User: The target is Mini-ribonuclease 3 from Cyanobacteriota, possibly one domain of it, and the binder is a 72-residue minibinder.
Target sequence: MPNKKIDLGPAKQIPSESPPESNSRETNEVVNVRETPSLTKIPQSSLKQISPVSLAYIGDAIYELHVRTHYLLPHRKIADHHHQVVKQVRAESQAEHLQSIYSILTEEEKTWVKRGRNSVNKSPRKLAPGIYQQATGFETLLGYLYIANPSRLDHILNQIKI
Starting binder sequence: MSDDDYANFPEAFLIGIEAMMEEIRELRKAGDPEELEKAIKEFIDFINTKGDEFQKFRKERFEKRYDDDDDQ

A model of the two together, with the target as the first chain:
Amino acid sequence: MPNKKIDLGPAKQIPSESPPESNSRETNEVVNVRETPSLTKIPQSSLKQISPVSLAYIGDAIYELHVRTHYLLPHRKIADHHHQVVKQVRAESQAEHLQSIYSILTEEEKTWVKRGRNSVNKSPRKLAPGIYQQATGFETLLGYLYIANPSRLDHILNQIKI
Amino acid sequence: MSDDDYANFPEAFLIGIEAMMEEIRELRKAGDPEELEKAIKEFIDFINTKGDEFQKFRKERFEKRYDDDDDQ
């Protein structure tokens, strides 16, 4: 393999987050992934190629599964458990949950929230201003964590009171 | 009618994602960087393609949840 030249030079310390020169390194595609903490994971430069609304679709699935599972225990009540699920998956509930956990998010996670918020541009008028964008940011974060750091995803979901 | 929505509920999508992530993990263990990079690009493309397919369904899902409660 041509990764003999692992000289990406991402020093042991982070010189500065994601310098814009990653595109100027010639063989970036091959050896660029040897950053120590995420070397065996999908690189951030690759994850940023995923559209935020696509991550939000993943996050929508993950969050609904979490909510549905929560309301199955202790036992399915009346068959209306789906109404409780719908209440929790509404944009307002998701926006509230994002607000409740925002202070424990890392800077990188906050960046993904912003990308998700900015990825939708025709929010439904019936929603209060920004609610749809906040819900989309919440789901983008969850979709990102599902792919990039499942342990962190589990921690975040456990901080959400549903 | 919503049977198609249940069939498209993201279970199958999540299963596909899990399978591709497992393939990526195995390629990392095997130390095959060319196949690893190829698998990562295929994974990203899969996600973006499915996201595009479902983007309109996602917006409709949010709107219907909101309409059904109070807002018409």
């Amino acid at each position: 393999m041509p990764n003999k030249k692992i000289d990406l030079g991402p020093a042991k310390q982070i010189p500065s987050e994601s310098p814009p020169e990653s595109n100027s390194r010639e063989t970036n595609e091959v050896v660029n992934v040897r950053e120590t903490p995420s070397l065996t994971k999908i690189p951030q430069s690759s994850l940023k190629q995923i559209s935020p609304v696509s991550l939000a679709y993943i996050g929508d699935a993950i969050y609904e599964l979490h909510v549905r599972t929560h309301y199955l225990l202790p036992h399915r009540k009346i068959a209306d458990h789906h109404h409780q699920v719908v209440k929790q998956v509404r944009a307002e509930s998701q926006a509230e949950h994002l607000q409740s956990i925002y202070s424990i998010l890392t800077e990188e996670e906050k960046t993904w929230v912003k990308r998700g918020r900015n990825s939708v541009n025709k929010s439904p008028r019936k929603l209060a201003p920004g609610i749809y964008q906040q819900a989309t940011g919440f789901e983008t974060l969850l979709g990102y964590l599902y792919i990039a750091n499942p342990s962190r995803l589990d921690h975040i979901l456990n901080q959400i009171k549903i | 009618m919503s049977d198609d929505d249940y069939a498209n509920f993201p279970e199958a999508f999540l299963i596909g994602i899990e399978a591709m992530m497992e393939e990526i993990r195995e390629l990392r263990k095997a130390g095959d960087p060319e196949e690893l990079e190829k698998a990562i690009k295929e994974f990203i493309d899969f996600i973006n393609t499915k996201g595009d397919e479902f983007q309109k369904f996602r917006k409709e899902r949010f709107e219907k949840r909101y309409d059904d409660d109070d807002d018409q």
Both the structures and the outcomes discussed here are computed, not measured: likely, but unverified, predictions from a structural model.
I'm worried Glu18→Ile/Glu37→Arg/Asn48→Gln might wreck binding. Should I be?

Model: Yes, binding is predicted to worsen, so the parent sequence stays as it is. In the parent, Glu18 on the binder's first helix hydrogen-bonds to the target's Tyr146, and Ile18 keeps only a faint contact there. Asn48, on the second helix, bonds to the backbone of the target's Gln49 and Ser51 and packs against Ile50; Gln48 keeps only the Gln49 bond. Arg37 gains almost nothing. The whole pose also shifts, so the blame can't be divided, but losing polar partners at 18 and 48 is a plausible cause.

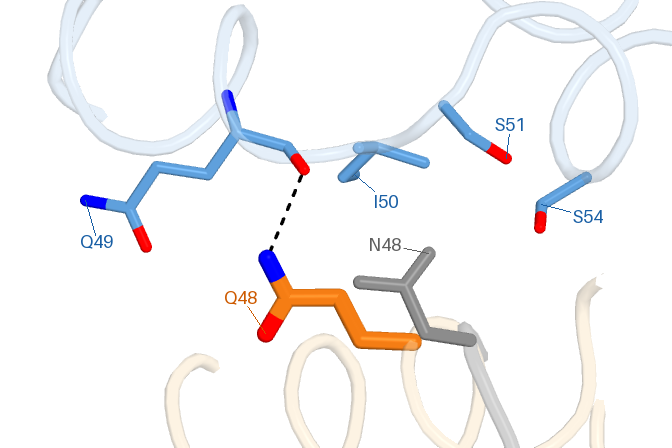
Close-up of Asn48→Gln, with the old side chain gray, the new one orange, and the target's Gln49, Ile50, Ser51 and Ser54 blue. Dashes in these pictures mark polar contacts in a single prediction; a bond that most other predictions lack is treated as absent in the text.

User: Asp71 is in the binder's C-terminal tail. Is Asp71→Asn likely to be harmful to binding?

Model: No, it is likely neutral, and the parent sequence is kept. Asp71 has only a marginal contact with the target's Lys126, and Asn71 has no steady contact at all. The swap removes a negative charge near a lysine, but the attraction was probably too weak to matter. The small changes elsewhere, such as Lys59 bonding to the backbone of the target's Lys122, come with no clear predicted benefit.

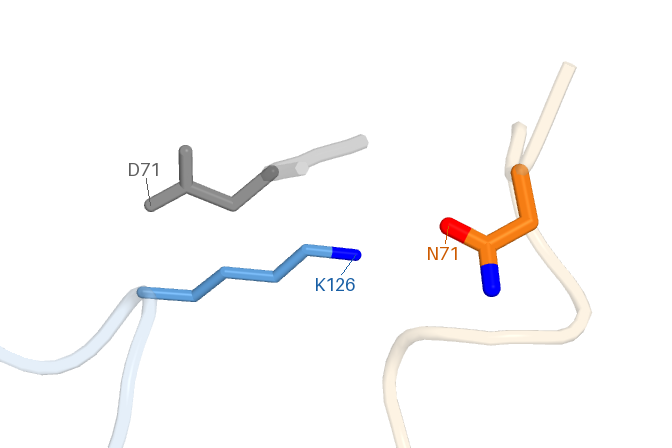
Close-up of Asp71→Asn, with the old binder laid onto the new pose and the target's Lys126 shown.

User: Is the binder predicted to bind better or worse after Ile17→Phe/Arg58→Ile/Arg61→His?

Model: Far worse, according to the model, so none of these is carried forward. In the parent sequence, Ile17 packs against the target's Ile58 and Tyr146. Arg58 forms a salt bridge with Glu139 and hydrogen bonds with Tyr132 and Thr136, while Arg61 pairs with Asp60 and Glu64. In the variant, the model can't place any of the three new side chains reliably. Isoleucine can't replace arginine's charge beside Glu139, which may be part of the problem, but the three swaps aren't separated.

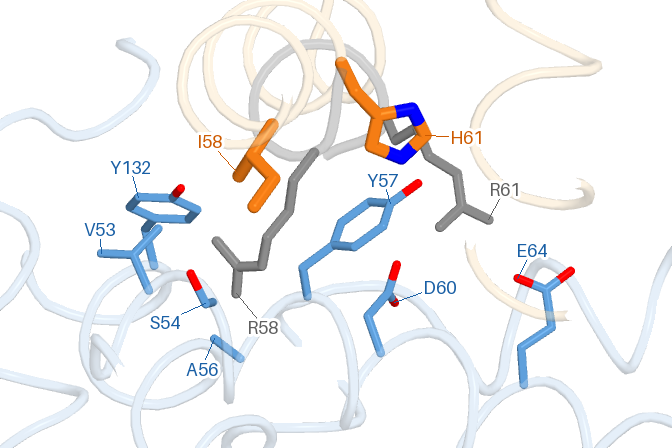
Close-up of Arg58→Ile and Arg61→His, with the target's Val53, Ser54, Ala56, Tyr57, Asp60, Glu64 and Tyr132 shown.

User: Would the Glu34→Ala/Asp71→Asn variant be preferred over the parent sequence for engaging the target?

Model: No; neither is predicted to bind better, and the parent sequence stays. Glu34, near the start of the second helix, has no steady contact with the target, and neither does Ala34. Asn71 again gives up only the marginal contact with the target's Lys126. Both positions appear to lie outside the working interface, so removing their charges costs little.

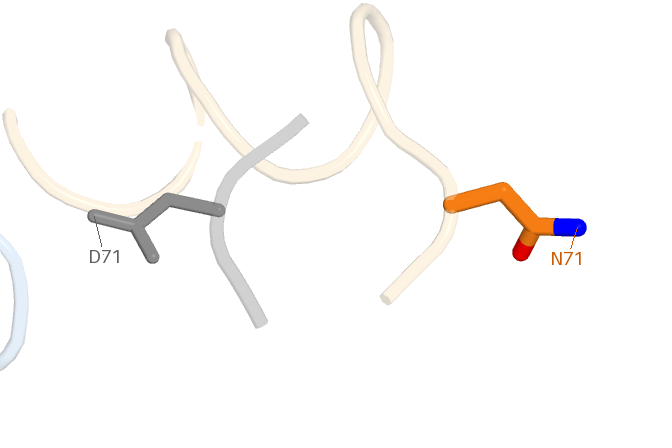
Close-up of Asp71→Asn, with the old binder laid onto the new pose and no target residue close enough to be drawn.

User: Arg28 sits toward the end of the first helix. I'm worried Arg28→Tyr might wreck binding. Should I be?

Model: No, it is predicted to enhance it, and Tyr28 joins the parent sequence. Arg28 only brushes the target's Thr40, Lys41 and Ile42, whereas Tyr28 packs against Lys41. A likely reason is that the swap takes a positive charge away from a lysine and offers it an aromatic surface instead. Arg65 also gains a backbone hydrogen bond to the target's Arg90.

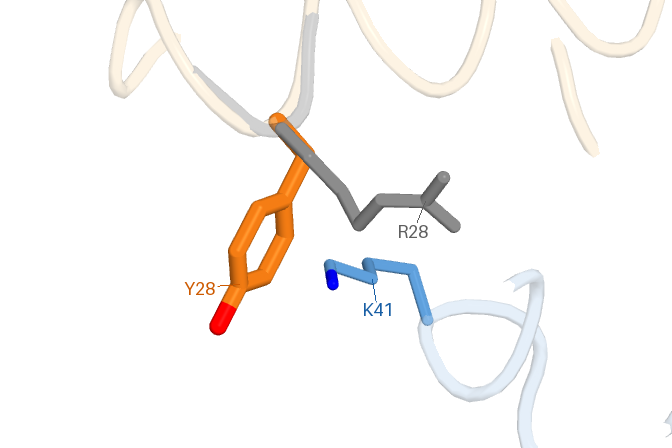
Close-up of Arg28→Tyr, with the old binder laid onto the new pose and the target's Lys41 shown.

User: Is Glu11→Phe/Lys29→Asp likely to be harmful to binding?

Model: No, it is likely beneficial, and both swaps are carried forward. Glu11, on the first helix, has no steady target contact, while Phe11 packs against the target's Leu65. Putting a nonpolar ring against a nonpolar side chain is a sensible explanation for the gain. Position 29 makes no steady contact before or after, so the contacts point to Phe11, though the two swaps aren't tested apart. Arg58 also picks up packing against the target's Ala56 and Tyr57.

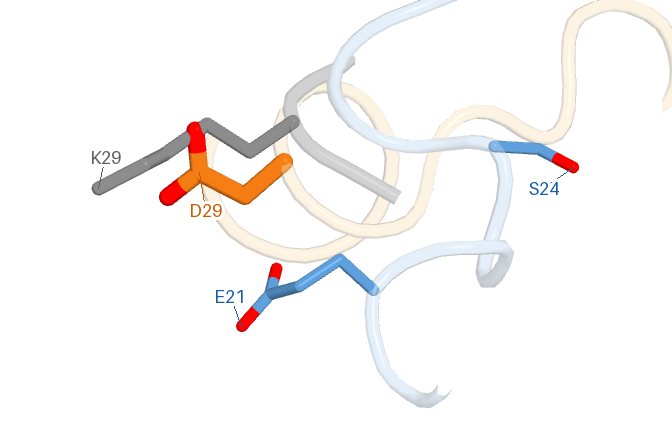
Close-up of Lys29→Asp, with the target's Glu21 and Ser24 shown.

User: Does the model expect the binder to bind better or worse after Ile17→Leu/Ile47→Gly/Asp69→Gln?

Model: Far worse, apparently, so the parent sequence is unchanged. Ile47, on the second helix, packs against the target's Ile50 and Ile58; Gly47 keeps the backbone hydrogen bond to Ser54 but has no side chain to fill that space. Leu17 still packs on Ile58 but loses Tyr146, and Gln69 gives up a salt bridge with Arg90. The lost bulk at 47 is a reasonable suspect, but the model tests all three together.

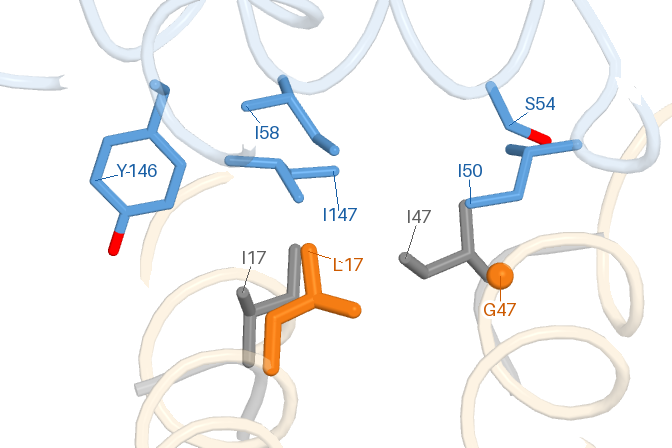
Close-up of Ile17→Leu and Ile47→Gly, with the target's Ile50, Ser54, Ile58, Tyr146 and Ile147 shown.

User: Leu36 is on the second helix. Would the Leu36→Tyr variant be preferred over the parent sequence for engaging the target?

Model: No; the two are predicted to bind about equally well, and Leu36 stays. Leucine has no steady target contact here. Tyr36 hydrogen-bonds to the backbone of the target's Lys41, and the nearby Met21, Ile24 and Arg25 gain some packing. The contacts alone would suggest a gain, and they don't explain why none is predicted.

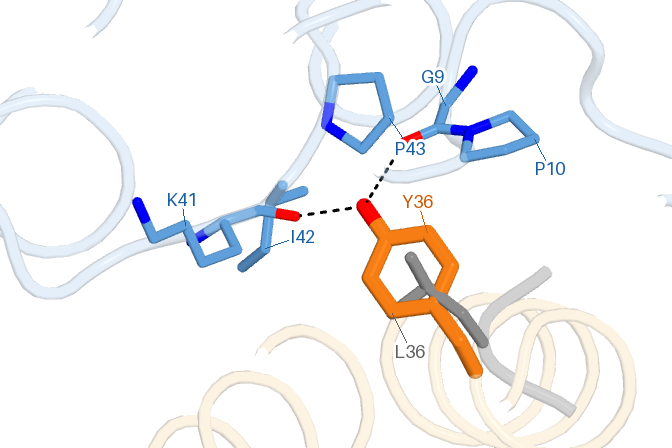
Close-up of Leu36→Tyr, with the target's Gly9, Pro10, Lys41, Ile42 and Pro43 shown.

User: I'm worried Phe9→Leu/Arg61→Phe might wreck binding. Should I be?

Model: Yes, binding is predicted to worsen greatly, and neither swap is kept. Arg61 forms salt bridges with the target's Asp60 and Glu64, and Phe61 finds no steady contact at all. At the start of the first helix, Phe9 packs against the target's Tyr57, while Leu9 barely reaches it. An uncharged ring can't answer two acidic residues, which probably hurts, though the share due to position 9 is unknown.

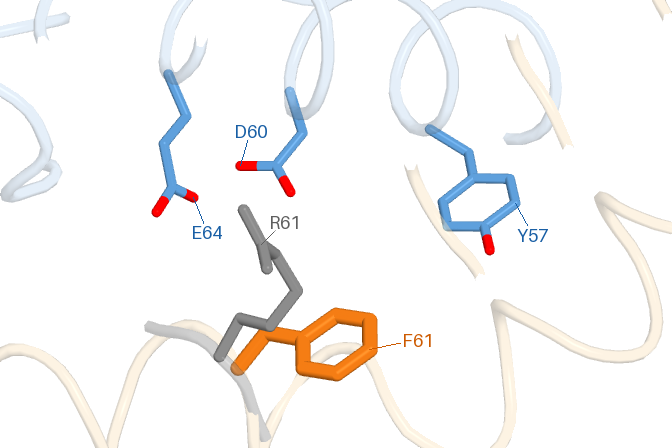
Close-up of Arg61→Phe, with the target's Tyr57, Asp60 and Glu64 shown.

User: Is Lys41→Gln, on the binder's second helix, likely to be harmful to binding?

Model: No, it is likely neutral, and the parent sequence keeps its lysine. The binder's Lys41 has no steady target contact, and Gln41 only grazes the target's Gln49. Lys59 loses its hydrogen bond to the backbone of the target's Lys122, with no clear predicted penalty. Position 41 seems to contribute little with either side chain.

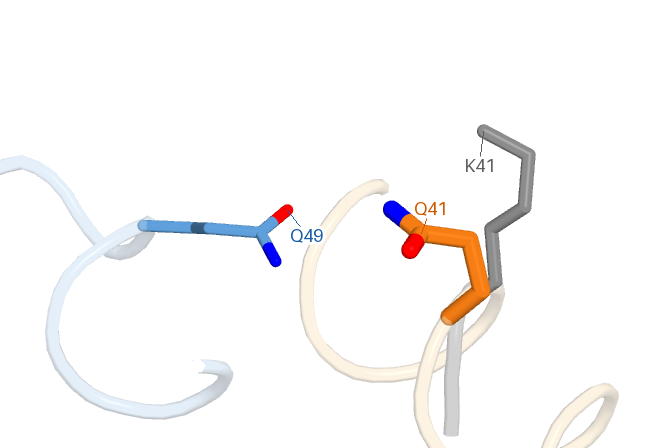
Close-up of Lys41→Gln, with the target's Gln49 shown.

User: Is the binder expected to bind better or worse after Arg58→Ser/Lys59→Arg/Arg65→Val?

Model: Far worse, by the model's estimate, so the parent sequence stands. Arg58 pairs with the target's Glu139, Lys59 bonds to the backbone of Lys122, and Arg65 pairs with Asp60 and Glu64 while also bonding to the backbone of Val89. None of the three replacements keeps a steady contact, and the pose shifts enough to cost Arg61 its salt bridges too. Losing two positive charges opposite an acidic surface likely matters, though no single swap can be blamed.

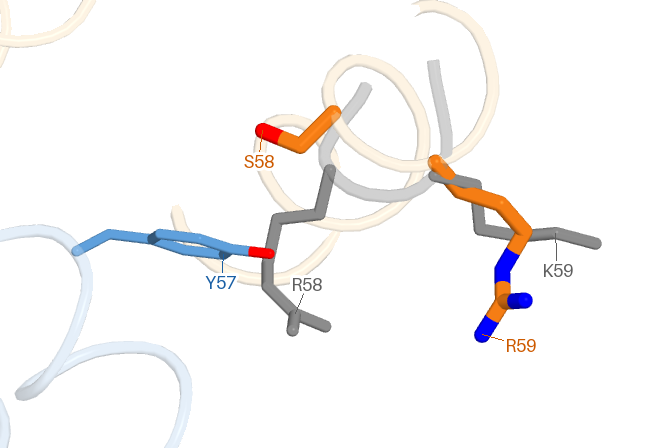
Close-up of Arg58→Ser and Lys59→Arg, with the old binder laid onto the new pose and the target's Tyr57 shown.

User: Would the Asn48→Thr variant be preferred over the parent sequence for engaging the target?

Model: No, the parent sequence is predicted to bind better, so Asn48 stays. Asn48 hydrogen-bonds to the backbone of the target's Gln49 and Ser51 and packs against Ile50. Thr48 loses all of that and only grazes Ser54. Threonine lacks asparagine's amide group, which probably explains the loss. Here the swap is tested alone, so the predicted cost belongs to position 48.

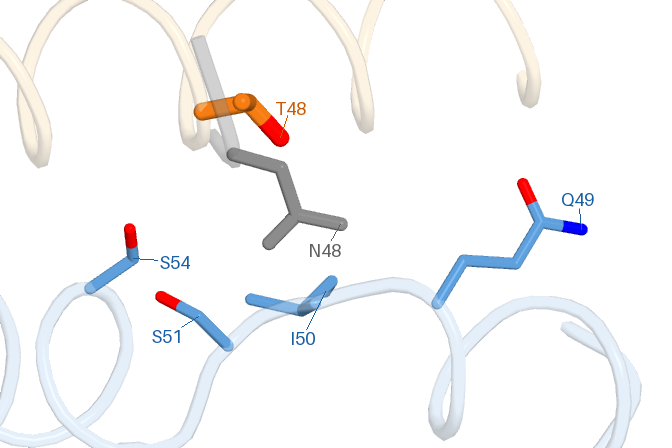
Close-up of Asn48→Thr, with the target's Gln49, Ile50, Ser51 and Ser54 shown.

User: Phe43 is also on the second helix. I'm worried Phe43→Tyr might wreck binding. Should I be?

Model: Yes, binding is predicted to worsen, and phenylalanine is retained. Phe43 packs against the target's Ile42 and Ile147, but Tyr43 keeps only Ile42. Met21 loses its contact with Ile147 as well. The swap adds a polar hydroxyl among nonpolar side chains, a likely reason for the drop.

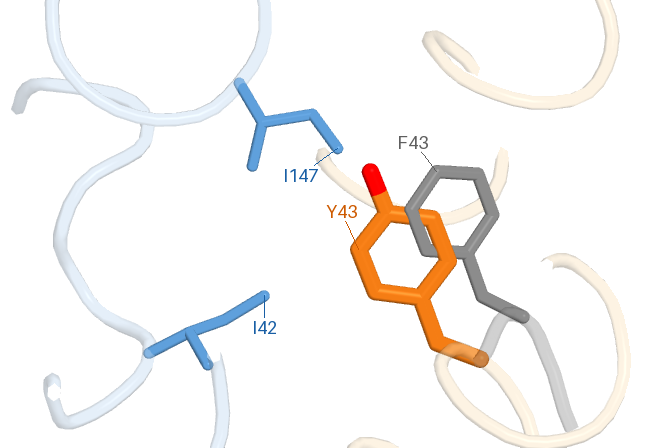
Close-up of Phe43→Tyr, with the target's Ile42 and Ile147 shown.

User: Is Tyr66→Asp, in the loop after the second helix, likely to be harmful to binding?

Model: Yes, it is likely harmful, so Tyr66 stays in the parent sequence. Tyr66 packs against the target's Arg90, Glu92, Lys126 and Leu127 and hydrogen-bonds to Glu92. Asp66 gains a salt bridge with Arg90 and still touches Leu127, but it puts a negative charge close to Glu92. That repulsion, together with the lost hydrogen bond, may outweigh the new salt bridge.

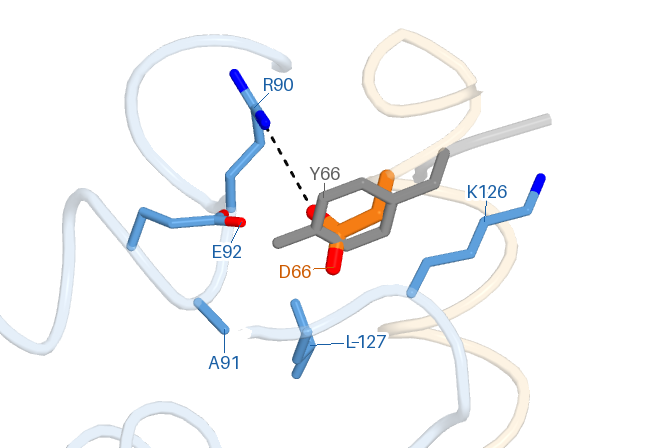
Close-up of Tyr66→Asp, with the target's Arg90, Ala91, Glu92, Lys126 and Leu127 shown.

User: Is the binder predicted to bind better or worse after Phe9→Glu/Pro10→Ala/Phe54→Met?

Model: Better, the model predicts, and all three swaps enter the parent sequence. Glu9 largely gives up Phe9's packing on the target's Tyr57. Ala10 trades Pro10's contact with Ala61 for packing and a backbone hydrogen bond to Tyr57. Met54, on the second helix, still packs on Tyr57, and Tyr6 now packs there too while hydrogen-bonding to Asp60. The new contacts around Tyr57 may make up for losing two rings, but which swap drives the gain is unknown.

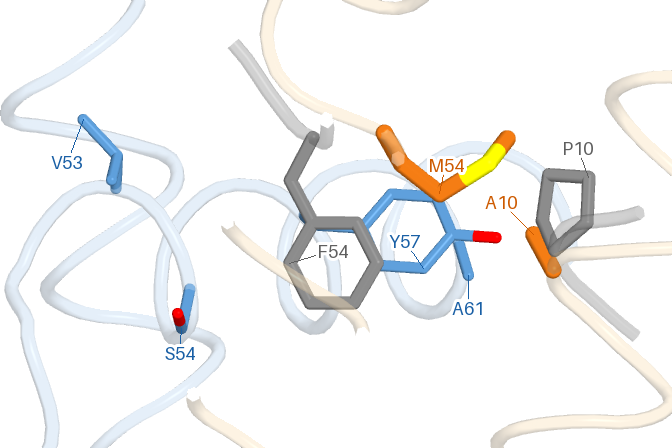
Close-up of Pro10→Ala and Phe54→Met, with the target's Val53, Ser54, Tyr57 and Ala61 shown.

User: Would the Tyr28→Arg/Ile44→Val/Tyr66→Ser variant be preferred over the parent sequence for engaging the target?

Model: No; neither is predicted to bind better, and the parent sequence is kept. Arg28 exchanges packing on the target's Pro37 and Lys41 for a hydrogen bond to Lys41's backbone. Val44 still packs against Ser46, Gln49 and Ile50, as a slightly smaller nonpolar side chain might. Ser66 loses Tyr66's packing but keeps the hydrogen bond to Glu92 without adding a negative charge. Small gains and losses could be cancelling out among the three.

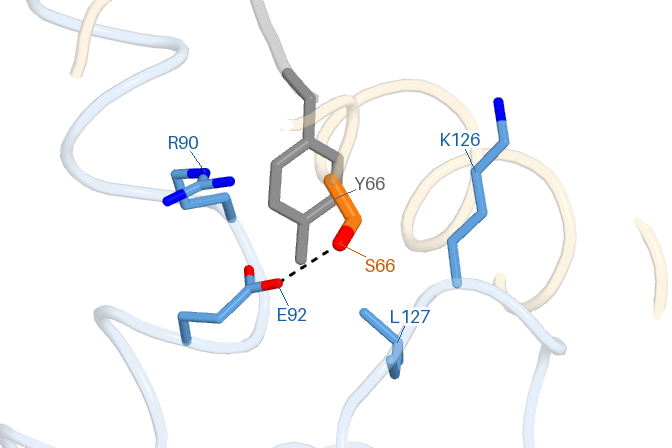
Close-up of Tyr66→Ser, with the old binder laid onto the new pose and the target's Arg90, Glu92, Lys126 and Leu127 shown.

User: I'm worried Lys59→Met, on the second helix, might wreck binding. Should I be?

Model: No, it is predicted to leave binding about as it was, and Lys59 remains. Met59 loses the hydrogen bond to the backbone of the target's Lys122 but still packs against Pro124 and Tyr132. Methionine's long, nonpolar side chain suits that packing, which may be why the lost bond isn't costly. Nearby, Glu63 loses its contacts with Arg125 while Arg58 gains a hydrogen bond to Tyr132.

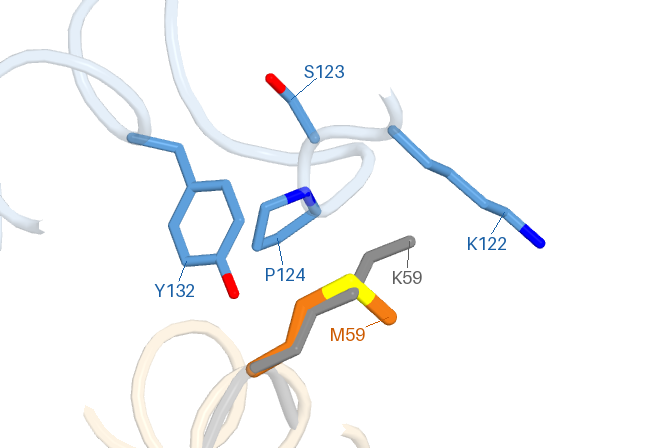
Close-up of Lys59→Met, with the target's Lys122, Ser123, Pro124 and Tyr132 shown.

User: Is Ala10→Phe/Glu18→Asp/Arg61→Lys likely to be harmful to binding?

Model: Yes, it is likely very harmful, and none of the three is adopted. Phe10 packs on the target's Ala61 but loses both of Ala10's contacts with Tyr57. Asp18 keeps the hydrogen bond to Tyr146 but, being shorter, not the packing. Lys61 pairs with Asp60 instead of Glu64. Much of the contact network survives, so the contacts don't fully explain so large a predicted drop, nor which swap causes it.

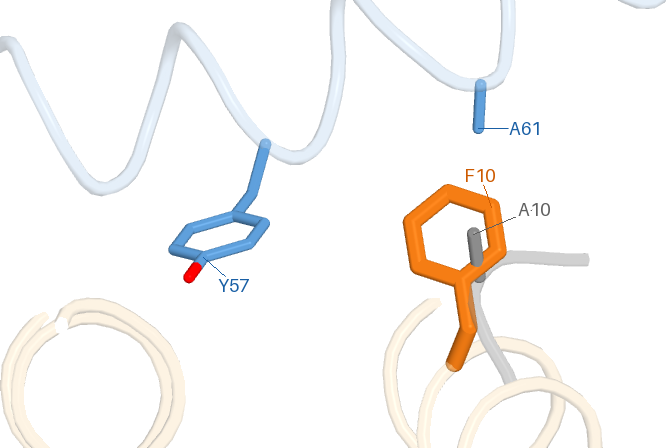
Close-up of Ala10→Phe, with the target's Tyr57 and Ala61 shown.

User: Which design comes out best overall?

Model: The best is the parent sequence as it stood after Phe9→Glu/Pro10→Ala/Phe54→Met, which also carries Glu11→Phe, Arg28→Tyr and Lys29→Asp. It is predicted to bind far better than the starting design.
Final binder sequence: MSDDDYANEAFAFLIGIEAMMEEIRELYDAGDPEELEKAIKEFIDFINTKGDEMQKFRKERFEKRYDDDDDQ

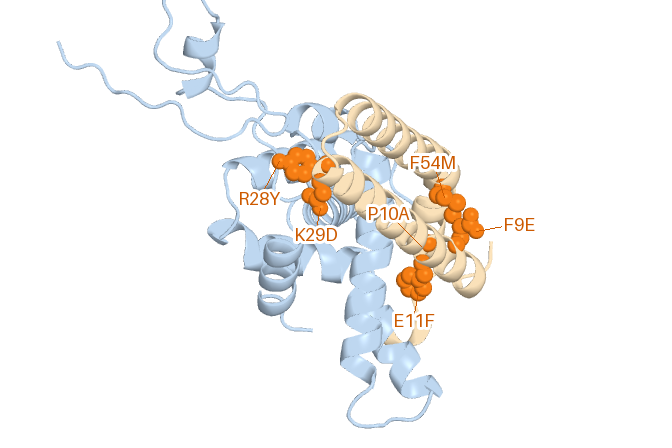
The whole final complex, with the target pale blue, the binder pale orange, and the side chains that differ from the start as orange spheres.

User: So what does this target want from a binder?

Model: The predictions favor three things.

First, nonpolar side chains against the target's greasy patches. Phe11 meets Ala61 and Leu65; Phe13, Leu14 and Ile17 cover the stretch from Tyr57 to Ile62; Phe43, Ile44 and Ile47 cover Ile42, Ile50, Ile58 and Ile147. At 43, even an added hydroxyl is predicted to hurt. Ile47→Gly appears only in a much worse combination, so keeping bulk there is sensible but not proven. Valine at 44 seems tolerable.

Second, positive charge facing the target's acidic residues. Arg58 pairs with Glu139, Arg61 with Glu64, and Arg65 with Asp60 and Glu64. Every variant that replaces any of them is predicted to be far worse, including one with lysine at 61, but each also carries other swaps, so arginine is the cautious choice rather than a settled rule.

Third, well-matched polar contacts. Asn48 is the clearest case: threonine alone is predicted to be worse, and glutamine appears in a worse combination. Glu18, bonded to Tyr146, is worth keeping on weaker evidence. At 66, avoid a negative charge near Glu92; tyrosine works, and serine may. At 28, tyrosine is predicted to beat arginine when tested alone, though a later combination restoring arginine shows no clear loss.

Positions 34, 36, 41 and 71 look permissive in the swaps tried, and Lys59 tolerates methionine. A new contact at such places isn't, by itself, a reason to expect tighter binding.